Client: My target is an MmcQ/YjbR family DNA-binding protein from Lactobacillaceae: MQLAELVELVVDHTDGYECFPFNKPTRHEKIIWHVVKHQSNDKIIAMVFEKDDELLIDLKLTIEHGQQMRLIRGVEPGFHMNKEHWNTVYVNATDLTVNELINMIKESAELTI

The starting design is a 69-residue minibinder: VTEEEEIEELHEYAMKEADKLDDDELQFLVNLILELASNISKKSKKKAKKLKKKAQEMYDELKALRAAQ

Predicted starting complex, target first:
Amino acid sequence: MQLAELVELVVDHTDGYECFPFNKPTRHEKIIWHVVKHQSNDKIIAMVFEKDDELLIDLKLTIEHGQQMRLIRGVEPGFHMNKEHWNTVYVNATDLTVNELINMIKESAELTI
Amino acid sequence: VTEEEEIEELHEYAMKEADKLDDDELQFLVNLILELASNISKKSKKKAKKLKKKAQEMYDELKALRAAQ
Repeated sequence: MQLAELVELVVDHTDGYECFPFNKPTRHEKIIWHVVKHQSNDKIIAMVFEKDDELLIDLKLTIEHGQQMRLIRGVEPGFHMNKEHWNTVYVNATDLTVNELINMIKESAELTI
Repeated sequence: VTEEEEIEELHEYAMKEADKLDDDELQFLVNLILELASNISKKSKKKAKKLKKKAQEMYDELKALRAAQ
């Protein structure tokens, strides 16, 4: 899965829109933070980025659900986010199914209303 | 654009958007600033320490504003 496809997946399953509040896409020597925010309240649903040649997404889950999902290969405590609630998925290395990823995206949107 | 300039841009964003930032975005901003300051520490430990202290003060100030609302 490519970065643009992952951002589309988030936007298509939420009321989100892509924005760049932290750095502009023209800064090629830095990590570009593709932020998806709720159109309704501007809270962050997801953070999509590339780091060390990996495609990554930060998503919010309940503490208990996040603890369960972190037992799956490629799901780690959230990068730069509150690690009790936020989780980082290595999208192209994880054992998560696409349906499990979509369910996590929908939960992140529900928890950030 | 230098790490110092990027930190200043992020600080300006945080202060401009202070009324709208939730705890999740604030935590991200602080952690991003701390990471950038750590890159500076390879060049100047004193400057990096000052910027990290400023980031912590920003976090504390914005958390207090949220608690007052």

How does it sit?

Consultant: The structures and binding changes here are all predictions, not measurements. Binder helix 2 supplies most of the interface, lying against target F22, W33, M47, H80 and M81, while its D24 and E25 form salt bridges with target K60 and K37. Helix 1 runs beside the target loop spanning P21 to K30.

Client: In binder helix 2, L32 touches target W33 and E35 hydrogen-bonds to target H80. Does L32->M + E35->K strengthen the hold?

Consultant: No, predicted binding gets weaker. M32 shifts to target F22 and H80, and K35 pairs with target E29. These contacts apparently don't compensate for the old ones.

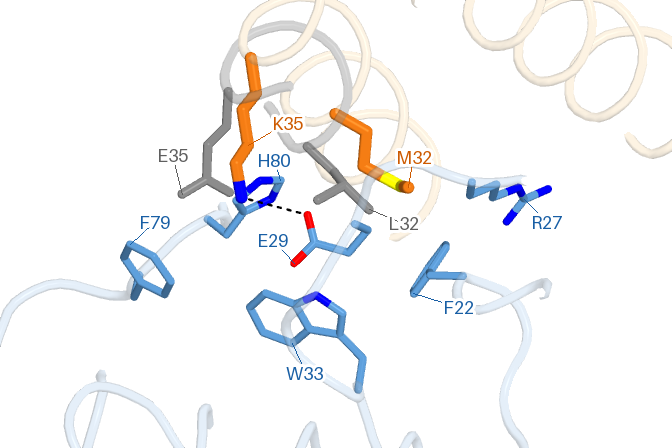
L32->M + E35->K near target F22, E29, W33 and H80, with old side chains gray, new ones orange and target residues blue. Throughout, dashed lines are the polar contacts of just the one model drawn; only those that persist from model to model count as bonds in the text.

Client: Binder Q27 only grazes target H80, M81 and N82, while F28 nestles among target F22, W33, M47, H80 and M81. What happens with Q27->Y + F28->Y?

Consultant: Binding is predicted to deteriorate sharply, and no reliable placement emerges. Burying a hydroxyl at 28 could be costly, but either swap might be responsible.

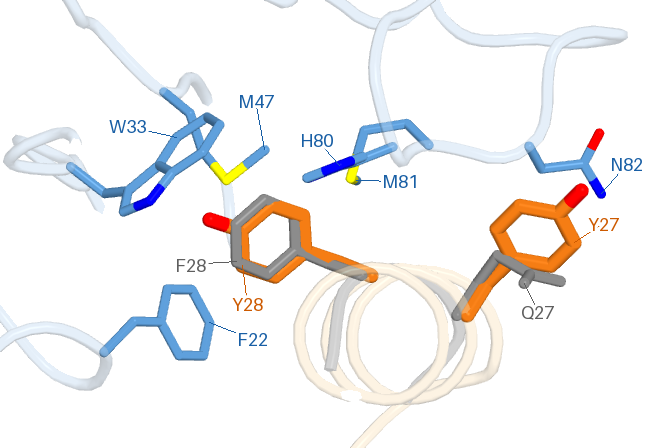
Q27->Y + F28->Y with target F22, W33, M47 and M81.

Client: In binder helix 1, E9 forms a salt bridge with target R27. Is E9->I + F28->V an upgrade?

Consultant: No, it's a predicted downgrade. I9 touches target K24, and V28 keeps target F22, M47 and M81 but loses W33 and H80. Isoleucine may offer too little in exchange for the salt bridge.

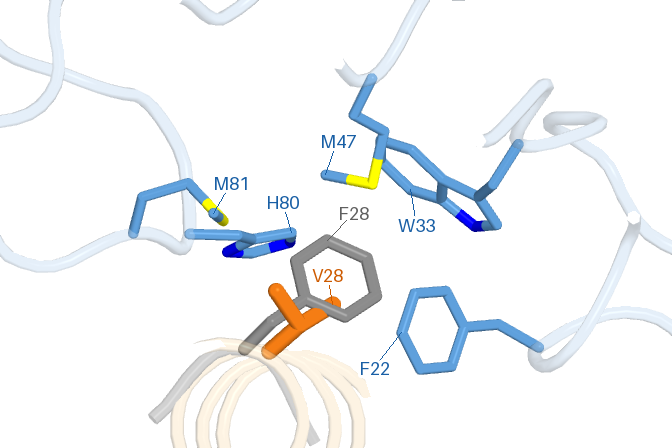
F28->V with target F22, W33, M47, H80 and M81.

Client: At those same positions, does E9->Y + F28->V strengthen binding?

Consultant: Yes, modelled binding strengthens, and this mutant becomes the current lead. Y9 lies along target F22 through P25 and hydrogen-bonds to the backbone of P21 and N23. Only position 9 differs from the previous mutant, so tyrosine outperforms isoleucine, probably by gripping that loop. Whether V28 itself helps is unresolved.

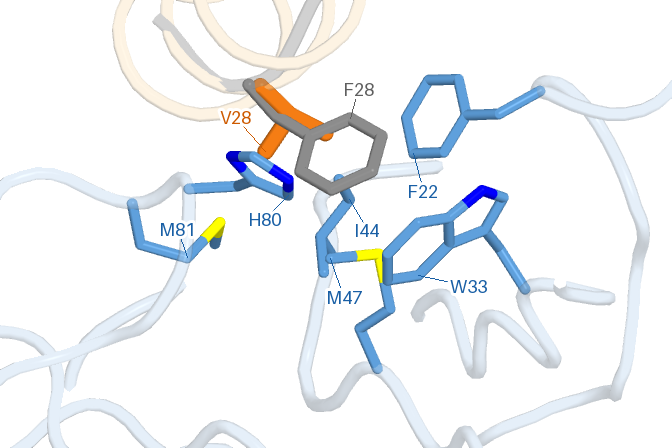
F28->V with target F22, I44, M47 and M81.

Client: With binder Y9 on that loop and E35 bonded to target H80, what happens with Y9->I + E35->Q?

Consultant: Predicted binding falls steeply. I9 reaches only target P25, and Q35 hardly meets target F79 and H80. Losing hydrogen bonds at both sites is the likely cost.

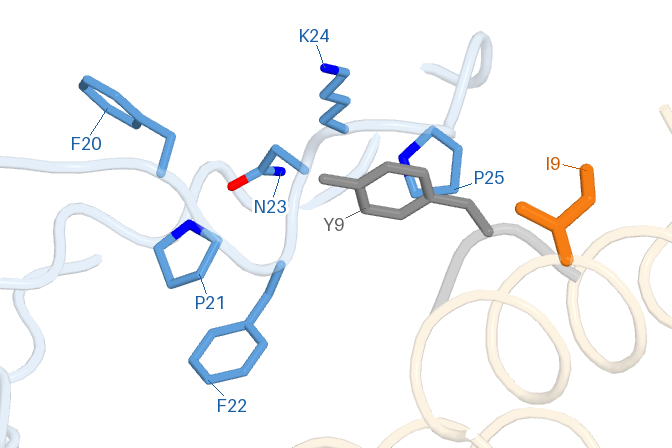
Y9->I beside target F20 through P25.

Client: Binder E25 touches target F22 and I44 and pairs with K37. Changing it along with the loop-binding tyrosine, is Y9->F + E25->A an upgrade?

Consultant: No, it's a computed downgrade. F9 stays against the target loop without the backbone bonds, and A25 gives up the salt bridge and most of its packing. Either loss could matter.

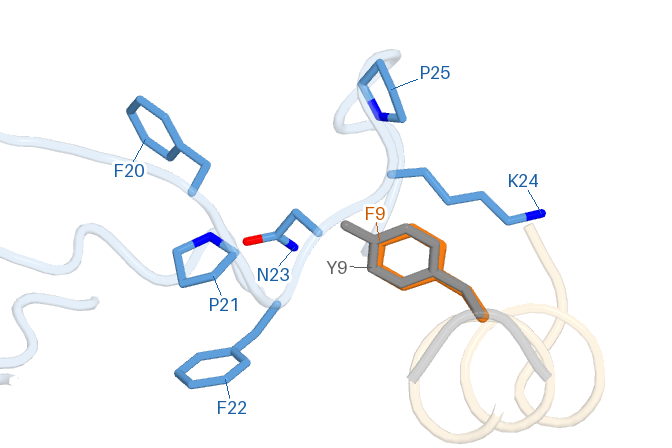
Y9->F beside target F20 through P25.

Client: Binder L29, like E25, rests on target F22. Does E25->D + L29->K tighten the hold?

Consultant: No, predicted binding gets far weaker, with no dependable bound arrangement. Aspartate may be too short for target K37, and lysine would put a charge against a hydrophobic surface.

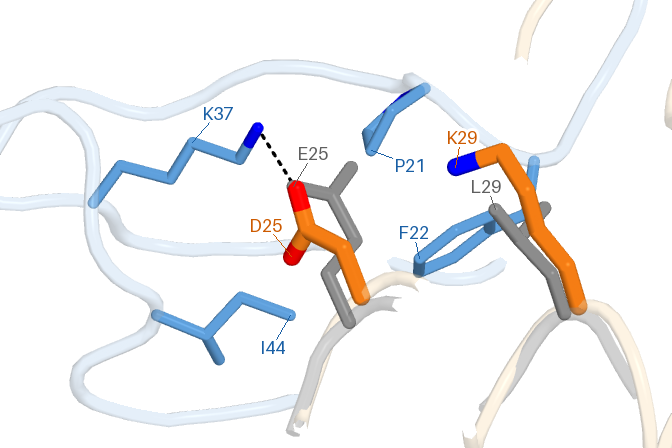
E25->D + L29->K with target P21, F22, K37 and I44.

Client: Binder D24 pairs with target K60 and hydrogen-bonds to W86, while Y9 holds the target loop. What happens with Y9->E + D24->I?

Consultant: Binding is expected to deteriorate badly. The binder can't be placed with any certainty, plausibly because both attachments go at once.

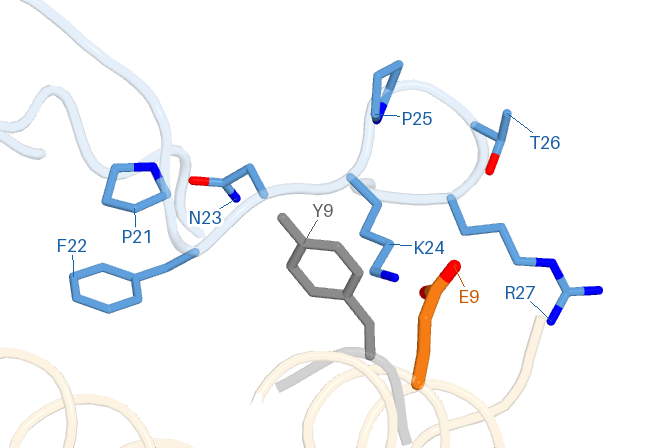
Y9->E beside target P21 through R27.

Client: Binder Q27 still just skims the target, and L62 in helix 3 makes no lasting contact. Is Q27->Y + L62->I an upgrade?

Consultant: Yes, it's a predicted upgrade and becomes the current lead. Y27 settles against target H80, M81 and N82, while I62 stays out of the interface. The ring's broader surface probably helps, though the swaps aren't separated. That also casts suspicion on F28->Y in the earlier pairing.

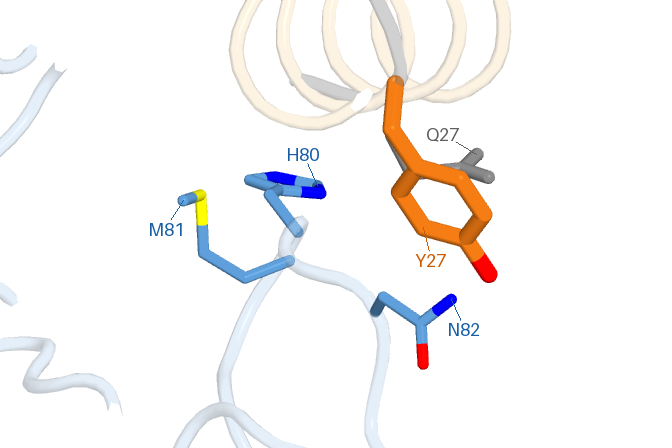
Q27->Y with target H80, M81 and N82.

Client: Binder Y9 and Y27 now each cover a target loop. Does Y9->W + Y27->H strengthen binding?

Consultant: No, computed binding weakens. W9 keeps the packing without the backbone bonds, H27 retains only target N82, and binder D24 loses its bridge to target K60. Aromatic character alone seems insufficient.

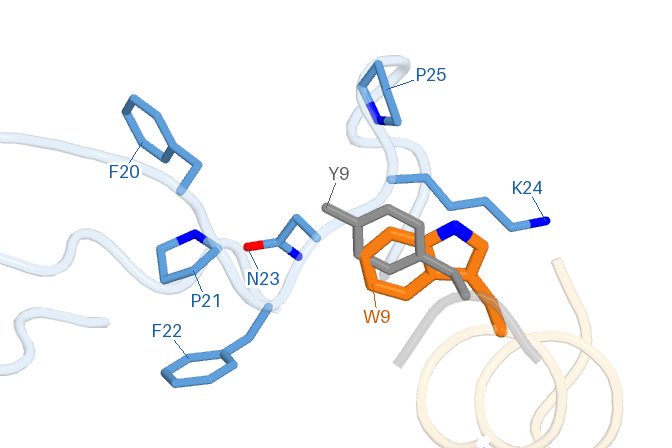
Y9->W beside target F20 through P25.

Client: Binder Y13, in helix 1, touches target P21 and hydrogen-bonds to K37, while E35 bonds to target H80. What happens with Y13->I + E35->N?

Consultant: Binding is predicted to deteriorate. N35 preserves the bond to target H80, but I13 scarcely reaches target P21, and binder Y9 loses part of its hold. That suggests position 13 is the costlier change.

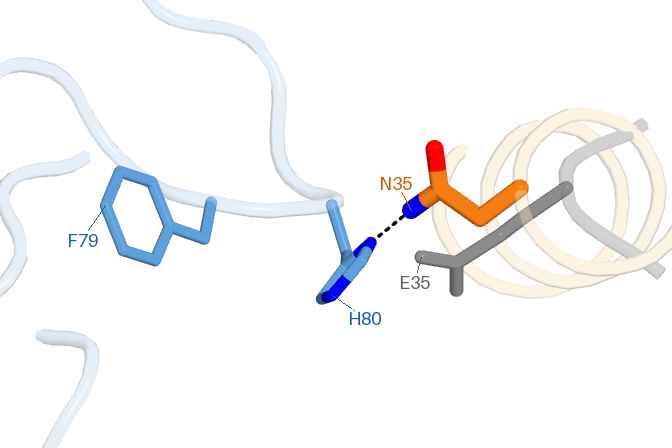
E35->N with target F79 and H80.

Client: Binder L32 now contacts target F22, W33 and H80, and Y9 bonds to the target backbone. Is Y9->F + L32->V an upgrade?

Consultant: No, it's a large predicted downgrade. F9 lacks the bonding hydroxyl, V32 no longer reaches target F22, and binder N31 loses its bond to target H80. These losses probably add up.

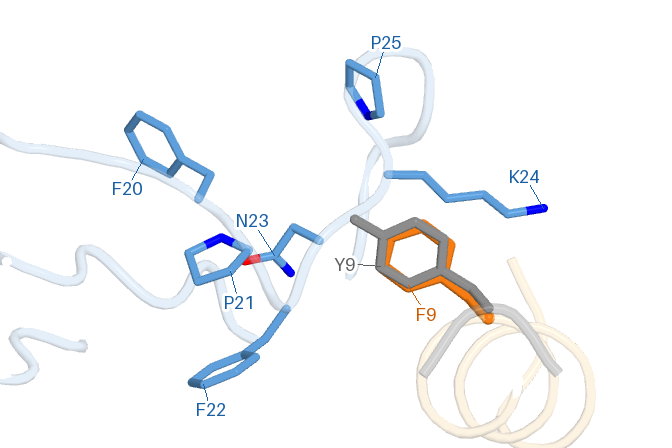
Y9->F with the target loop from F20 to P25.

Client: D22, in a binder loop, only brushes target K43. Changing it along with the backbone-bonded tyrosine, does Y9->Q + D22->E strengthen the hold?

Consultant: No, modelled binding gets much weaker. E22 reaches target K43, but Q9 keeps only target K24, and the bridge to target K60 disappears. Glutamine can hydrogen-bond, yet seemingly lacks the reach and flat surface needed here.

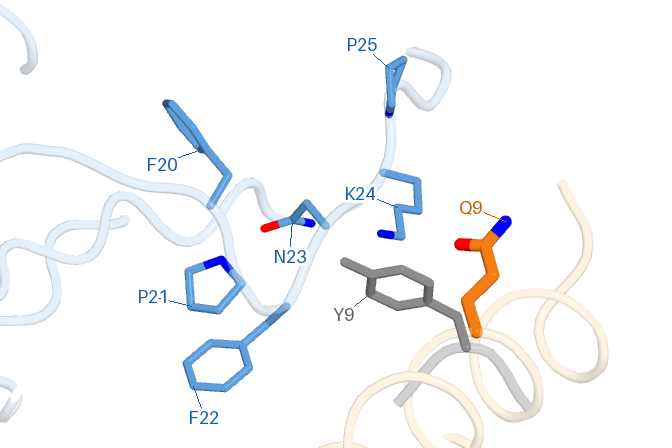
Y9->Q beside target F20 through P25.

Client: Binder N31 hydrogen-bonds to the backbone of target H80, and D22 remains at the edge of target K43. What happens with D22->E + N31->D?

Consultant: Predicted binding improves, making this the current lead. The longer E22 rests against target K43, and D31 hydrogen-bonds to target H80. Acidic groups plausibly suit these lysine and histidine neighbours, but neither swap can be credited alone.

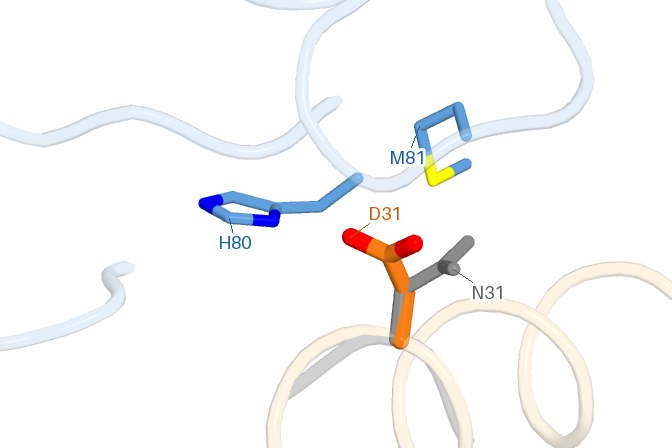
N31->D with target H80 and M81.

Client: Binder V28 sits against target F22, M47 and M81, and D31 holds target H80. Is V28->A + D31->G an upgrade?

Consultant: No, it's an expected downgrade. A28 loses target M47, and G31 nearly lets go of target H80. Both side chains may be too small, and glycine can also destabilize a helix.

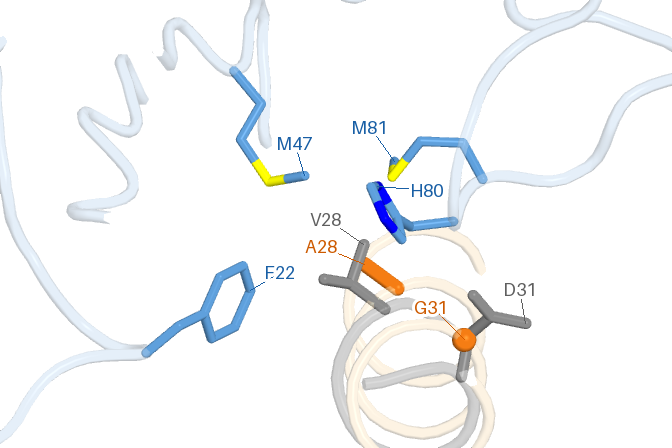
V28->A + D31->G with target F22, M47, H80 and M81.

Client: Binder E25 still pairs with target K37, while its neighbour L26 has no consistent target contact. Does E25->A + L26->V strengthen binding?

Consultant: No, predicted binding weakens. A25 loses the salt bridge and only skims target F22 and I44, while V26 stays uninvolved. Removing the glutamate is the likelier cause, although valine is also less suited to helices.

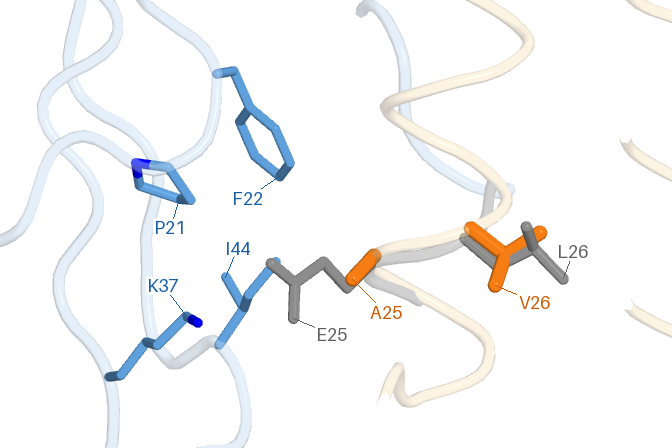
E25->A + L26->V with target P21, F22, K37 and I44.

Client: Which design comes out best?

Consultant: The one carrying E9->Y + D22->E + Q27->Y + F28->V + N31->D + L62->I: VTEEEEIEYLHEYAMKEADKLEDDELYVLVDLILELASNISKKSKKKAKKLKKKAQEMYDEIKALRAAQ

It is predicted to bind far better than the start, with a confidently modelled interface.

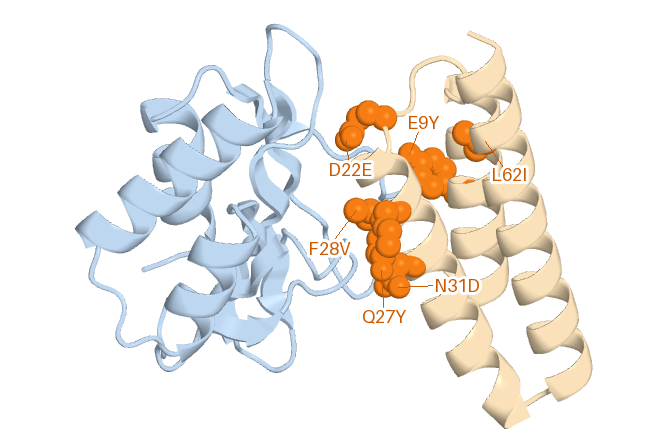
The final complex, with the target pale blue, the binder pale orange and side chains changed from the start as orange spheres.

Client: So what does this target want from a binder?

Consultant: The predictions favor a hydrophobic centre around target F22, supplied by binder L10, V28, L29 and L32. Around it they favor tyrosines: at 9, where ring and hydroxyl together engage the target loop, at 13 against target P21, and at 27 over target H80 to N82. They also favor acidic side chains at binder 22, 24, 25 and 31, facing target K43, K60, K37 and H80 respectively.

They disfavor replacing Y9 or Y13, even with another aromatic in the case of Y9, removing D24, shortening E25 or L32, charging position 29, putting tyrosine at 28, or trimming 28 and 31 to alanine and glycine. Because the swaps come in pairs, most of these single-position preferences are inferences, and tyrosine at 9 has the firmest support.